Mutations in a minibinder against Streptomyces metallopeptidase toxin 4

The target was metallopeptidase toxin 4 from Streptomyces, possibly a single domain of it.

Target sequence: MNLTVEVAQLFGRREIVRQVKRLAPLAAREITYTVPGRLAEVRIVVTGPKALPGLIVEAETALLDGEPSRSHASRELRETRQLARTAQARAVPTPEGGAVLLVNAMEHRTTHEVAVTLVHELTHAAQFTRRGVLERIVGDRNDAYGLRRQRPREAREYLREVEEHEREAYEAEYLADRIA

Starting binder sequence: DRRRWYFDDLQSLLIRLLRRVAPARGEPFDVDDFNPEGFSPRSFRRRLARLGFDVDEYFEDFFSR

The predicted pose of the binder on its target:
């Protein structure tokens, strides 16, 4: 497992950055021990709300079958800006089965909040390695960007899977108490 | 009151599904109505229910906390 922490387009928040760097390996150990799946390559990017949407779209476009149309790309960026405005973080898989975890430093005030976010998003990183999950996420991202339409059955199945994965990630948050 | 909010595939997929279903059912949809700070799982489930989406109680339980 390779775990890195970097900072992108962020002014200030040095304490939050320090805590992400300190807690990331501790959270990864807890996830490896507790959550089904494994941690492949994990890249954590600590950033702010202005850069977050573009970084999300950049990570997602690495999953696409081709270049989205300008209208689809613009719509996705606009929606990502709206949805990510106050989000604490976002996990995006890589084509190789690893993960990019984008952390919004401006939405964290305490060490414990950082620990909770890291546990939550690393749970997703483990889920990305489970059989068929990456393929379904890739299918969903291609649908979102207009490259390949999901069929209703595929969308329903993926909705069920995402709901289960989110439940797991929230349930795993108790692990934050072990590291912060 | 927890204002913790993660941007994940759940929100993206739900927004995309709502965009596809709402016009067919006469329910207007605007992405500005999806405010992460004010979004509760309960209000999102109510929109899905009005649009005819089958969302089971696990989603309900997950977001009621």
């Amino acid at each position: 497992m390779n775990l890195t922490v970097e900072v992108a387009q962020l002014f200030g928040r040095r304490e939050i950055v320090r805590q992400v760097k300190r807690l990331a390996p501790l959270a990864a150990r807890e996830i490896t021990y507790t959550v089904p799946g494994r941690l492949a390559e994990v890249r954590i990017v600590v950033t702010g709300p202005k850069a977050l949407p573009g970084l999300i779209v950049e990570a997602e476009t690495a999953l696409l079958d081709g270049e989205p149309s300008r209208s689809h790309a613009s719509r996705e960026l606009r929606e990502t800006r709206q949805l990510a405005r106050t989000a604490q973080a976002r996990a995006v898989p890589t084509p190789e089965g690893g993960a990019v975890l984008l952390v919004n430093a401006m939405e964290h005030r305490t060490t414990h909040e950082v620990a909770v976010t890291l546990v939550h998003e690393l749970t997703h990183a483990a889920q990305f390695t489970r059989r068929g999950v990456l393929e379904r996420i890739v299918g969903d991202r291609n649908d979102a960007y207009g490259l390949r339409r999901q069929r209703p059955r595929e969308a329903r199945e993926y909705l069920r899977e995402v709901e289960e994965h989110e439940r797991e990630a929230y349930e795993a948050e108790y692990l934050a108490d072990r590291i912060a | 009151d927890r204002r913790r909010w993660y941007f994940d595939d759940l929100q993206s997929l739900l927004i995309r599904l709502l965009r596809r279903v709402a016009p067919a059912r006469g329910e207007p949809f605007d992405v500005d109505d999806f405010n992460p700070e004010g979004f509760s799982p309960r209000s999102f489930r109510r929109r899905l229910a009005r649009l005819g989406f089958d969302v089971d109680e696990y989603f309900e339980d997950f977001f009621s906390r």

All structures and effects described here were predicted by computation, and none was measured.

Mutant 1, Y6->P + D8->K + R20->S, was far less likely to bind, by the model, than the starting sequence, which remained the working design. No reliable pose emerged. Binder Y6 had packed against target Q88, T117, H120 and Y170 and hydrogen-bonded to E173. Proline lacks both that reach and the hydroxyl, a plausible cause, although binder R20 also gave up a salt bridge to target D143.

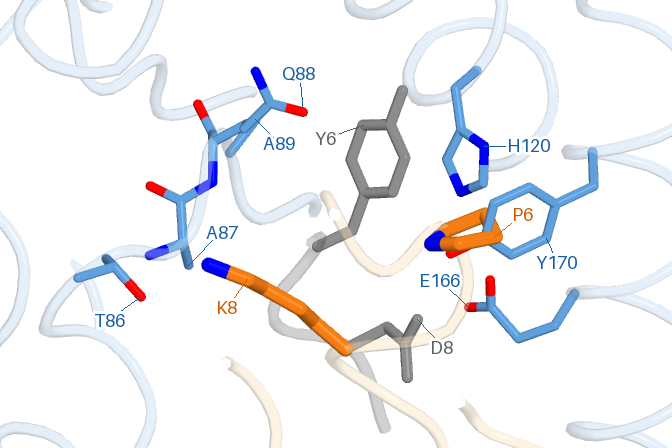
Y6->P and D8->K laid onto the earlier pose near target Q88, H120, E166 and Y170, with old side chains gray, new ones orange and target residues blue. Here and below, any dashes link polar atoms that lie close in one sampled model; the text goes by what most predictions agree on, which may be fewer bonds.

Mutant 2, F7->V + D8->S + L13->M + E27->V, was predicted to strengthen binding and became the working design. The smaller binder V7 retained packing on target L83, A84 and R90 and the backbone hydrogen bond to A89. Binder S8 removed a negative charge beside target E166, while helical M13 extended its reach from target L159 to D140 and Y158. Either could have helped; binder position 27 had no lasting contact.

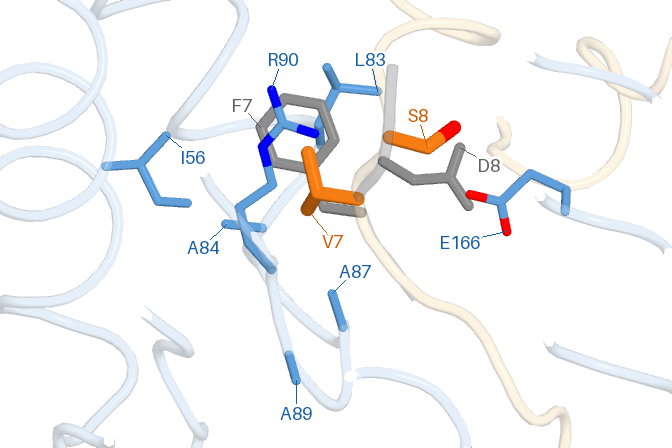
F7->V and D8->S near target L83, A89, R90 and E166.

Mutant 3, R4->K + M13->P, was computed to be strongly unfavorable, with no dependable pose. Binder R4 had lain against target Q88 and V116 and hydrogen-bonded to T117. Lysine might not reproduce that geometry, and proline at binder position 13 probably disrupted the first helix.

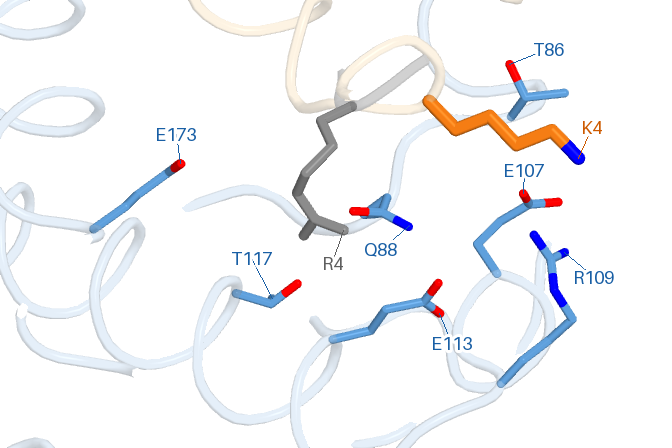
R4->K near target Q88, E113 and T117.

Mutant 4, W5->N + I15->L + F34->M, was more likely to bind, by the model, and was carried forward. Binder N5 lost tryptophan's contact with target L83 but kept the backbone hydrogen bonds to Q88, suggesting that the main chain mattered most there. Binder L15 still packed on target E79 and L83, and M34 lost a backbone bond to target Q82. Elsewhere, binder R19 gained a salt bridge to target E76. No single mutation could be credited.

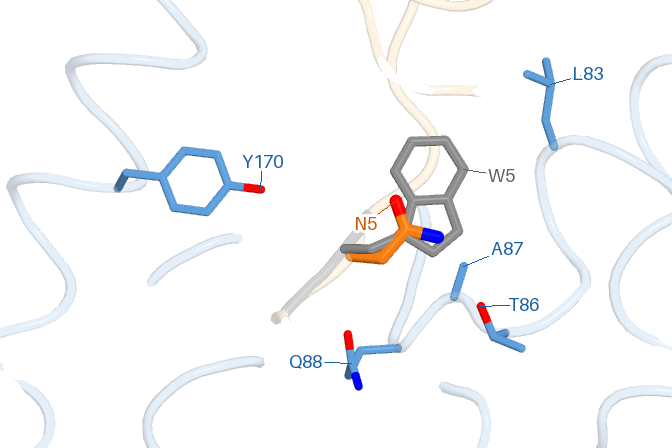
W5->N near target L83, A87 and Q88.

Mutant 5, N5->S + D9->K + M13->Q + D30->E, was predicted to weaken binding greatly and could not be placed with confidence. Binder D9 had formed salt bridges with target R90 and R141, which would be expected to repel lysine. Glutamine also made binder position 13 more polar where methionine had covered target Y158 and L159.

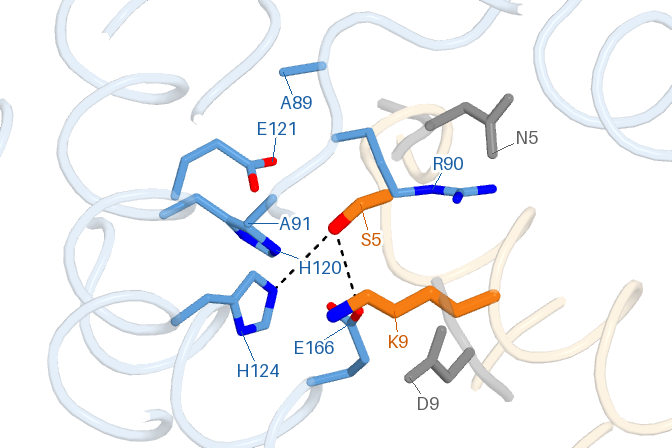
D9->K and N5->S with target A89, R90, H120 and E166.

Mutant 6, R16->K + R19->F + D32->S, was much less likely to bind, by the model, and its pose was uncertain. All the replaced residues had made salt bridges: binder R16 to target D140, R19 to target E76 and E79, and D32 to target R78. Only lysine preserved the charge, so lost charge pairing was a plausible explanation.

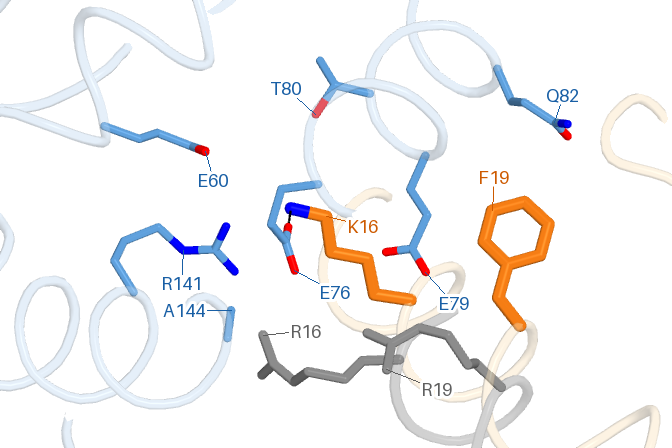
R16->K and R19->F near target E76, E79, R141 and A144.

For mutant 7, R19->H + R45->T + F63->L, the computed effect was very unfavorable, and no trustworthy pose was found. Histidine, shorter and mostly neutral, was unlikely to replace binder R19 between target E76 and E79. The mutations also removed the salt bridge from binder R45 to target E163 and the F63 ring that had rested on target P152 and R156.

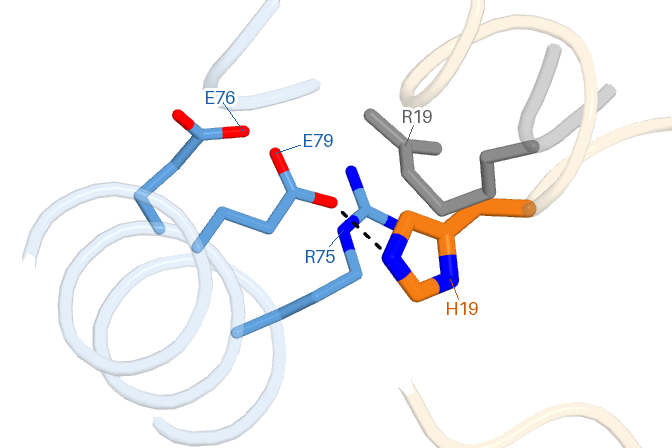
R19->H near target R75, E76 and E79.

Mutant 8, D9->M + S12->I, was predicted to weaken binding sharply. Binder M9 exchanged salt bridges to target R90 and R141 for packing on R141, Y158 and V162, while binder I12 traded a hydrogen bond to target R141 for contact with L83. Losing these polar partners together may have been costly in this background, and binder R19 also lost its bridge to target E76.

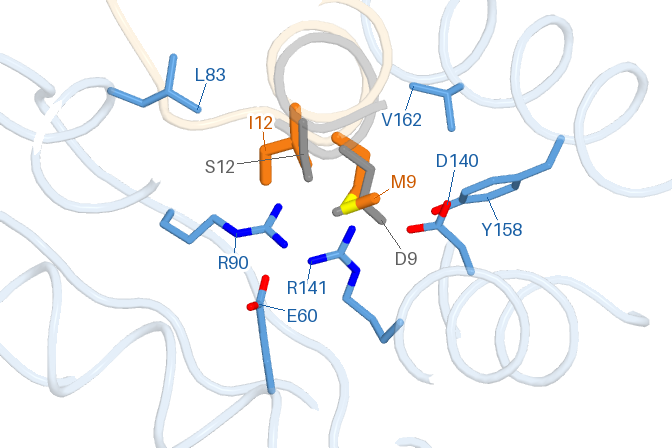
D9->M and S12->I near target L83, R90, R141 and V162.

Mutant 9, Q11->S + S12->I, was computed to be favorable and became the working design. Binder I12 again packed on target L83, from which the shorter S11 largely withdrew. Binder D9 kept its bridge to target R90, lost the one to R141, and no longer sat near the like charges of target E60 and D140. Thus I12 alone was unlikely to explain mutant 8.

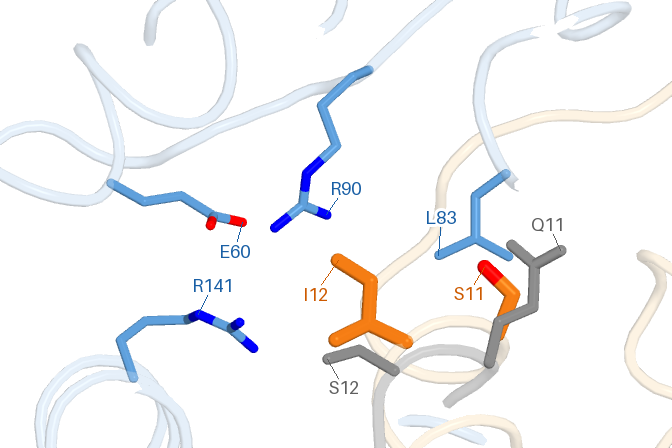
S12->I and Q11->S near target L83, R90 and R141.

With mutant 10, Y6->K + L10->V + V55->N + F63->Y, binding became far less likely, by the model, and no reliable pose remained. As in mutant 1, the binder lost the Y6 ring beside target H120 and Y170. Shortening binder L10, which had packed on target V162, E163 and E166, and making V55 polar beside target L159 may have added to the cost.

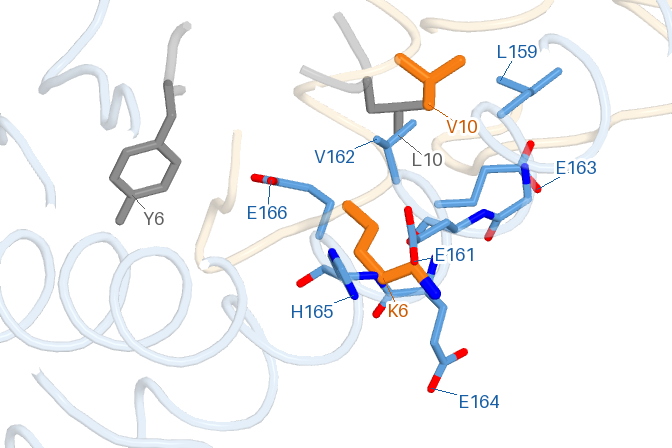
Y6->K and L10->V laid onto the earlier pose, with target L159, V162, E163 and E166.

Mutant 11, D9->L + L15->R + R19->Y + F62->T, was computed to be highly unfavorable and lacked a credible pose. Binder D9 could no longer pair with target R90, nor R19 with target E76 and E79. Arginine at binder position 15 also put a charge where leucine had packed on target L83. The individual contributions were unresolved.

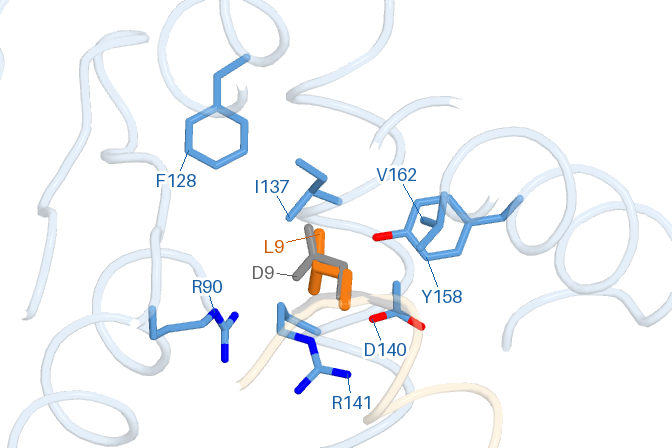
D9->L near target R90, Y158 and V162.

Mutant 12, R16->W + F44->V, was predicted to weaken binding substantially. Binder R16 had bridged to target D140 and D143, and F44, in the second helix, had packed on target L83. Neither replacement held a lasting contact, and salt bridges from binder R19 to target E76 and from R20 to target D143 also disappeared, suggesting a wider loosening.

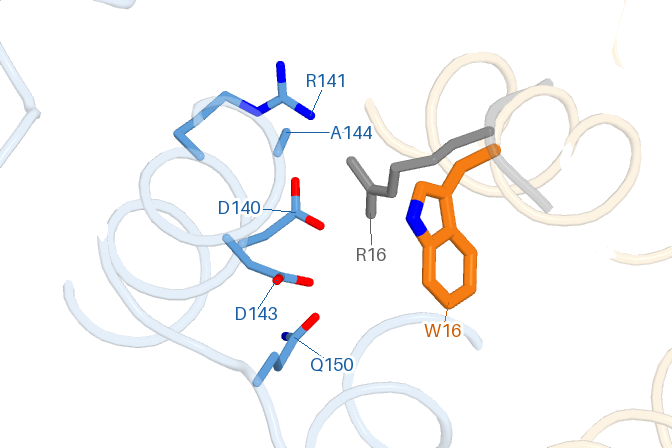
R16->W near target D140, D143 and A144.

Mutant 13, D9->M + R20->E + F59->A + D61->G, was predicted to strengthen binding and was adopted as the working design. Binder M9 gave up the bridge to target R90 and packed on D140, Y158 and V162. Binder E20 lost both a bridge to target D143 and an expected repulsion from R149. Binder A59 made a backbone hydrogen bond to target R160, Y58 took over packing on target L159, and G61 only grazed target R156. The contrast with mutant 8 suggested that M9 depended on its background, though the contacts did not show how.

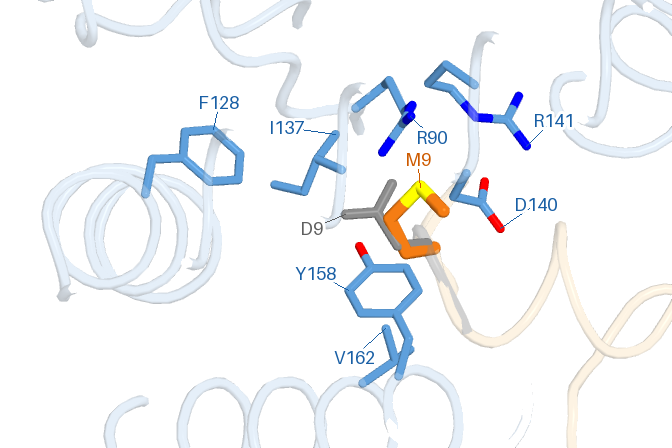
D9->M near target R90, D140, Y158 and V162.

Mutant 14, L10->I + R45->L + E60->Q, was computed to be unfavorable and was set aside. Binder I10 kept its contacts with target V162 and E166 and added L159 and E163, while binder Q60 had no lasting contact. Binder L45 lost the salt bridge to target E163, and A59 its bond to target R160, which may have outweighed the added packing.

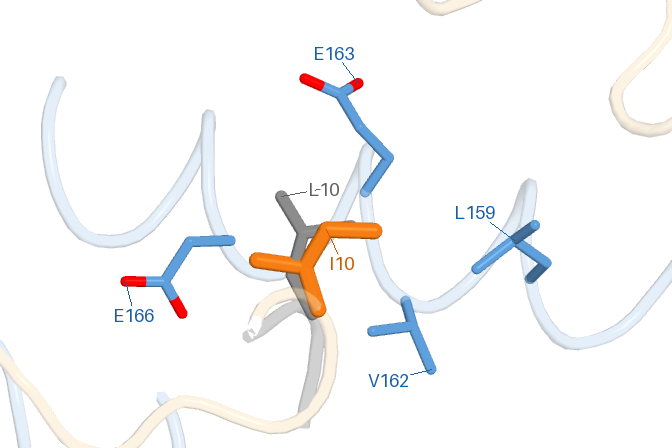
L10->I near target L159, V162, E163 and E166.

Mutant 15, I12->W + R45->Y, was far less likely to bind, by the model, and had no dependable pose. Binder I12 had only brushed target E60, L83, R90 and R141, but tryptophan may have been too bulky to fit among them. Tyrosine also removed the charge that had paired binder R45 with target E163.

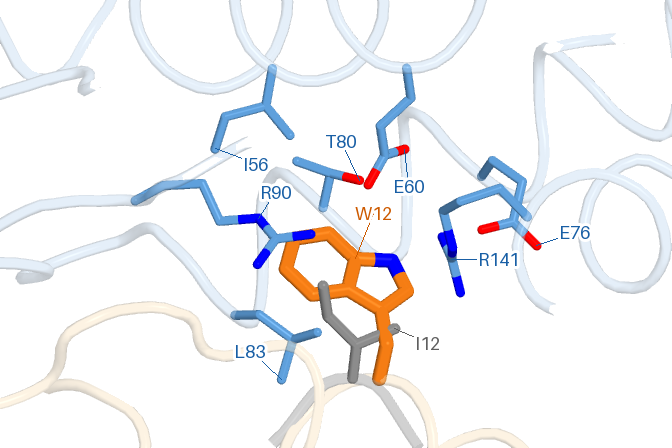
I12->W near target E60, L83, R90 and R141.

The best design was mutant 13, which combined its own mutations with those of mutants 2, 4 and 9. It had a confidently modelled interface and was far more likely to bind, by the model, than the starting sequence.

Final binder sequence: DRRRNYVSMLSIMLLRLLREVAPARGVPFDVDDMNPEGFSPRSFRRRLARLGFDVDEYAEGFFSR

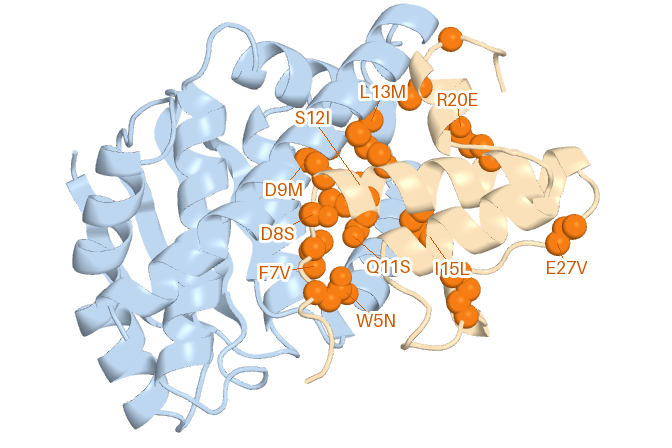
The final complex, with the target pale blue, the binder pale orange and side chains that differ from the start as orange spheres.

Overall, the predictions favored a binder loop whose backbone paired with target Q88 and A89 through positions 5 and 7, where asparagine and valine sufficed. That loop retained R4 against target T117 and the Y6 ring against target H120 and Y170, with neutral S8 replacing an acid near target E166. Medium-sized hydrophobic side chains at binder positions 9, 10 and 13, together with Y58, covered target Y158, L159 and V162, while binder V7, L15, F39 and F44 surrounded target L83. Complementary charges paired binder R19 with target E76 and E79, binder R45 with target E163, and binder D30 and D32 with target R78.

The predictions disfavored mutants that replaced binder R4, Y6, R16, R19 or R45, or that introduced proline at position 13, lysine at 9 or tryptophan at 12. Because every mutant carried several mutations, these preferences remained inferences, best supported at binder Y6, R16, R19 and R45, where different replacements each accompanied weaker predicted binding.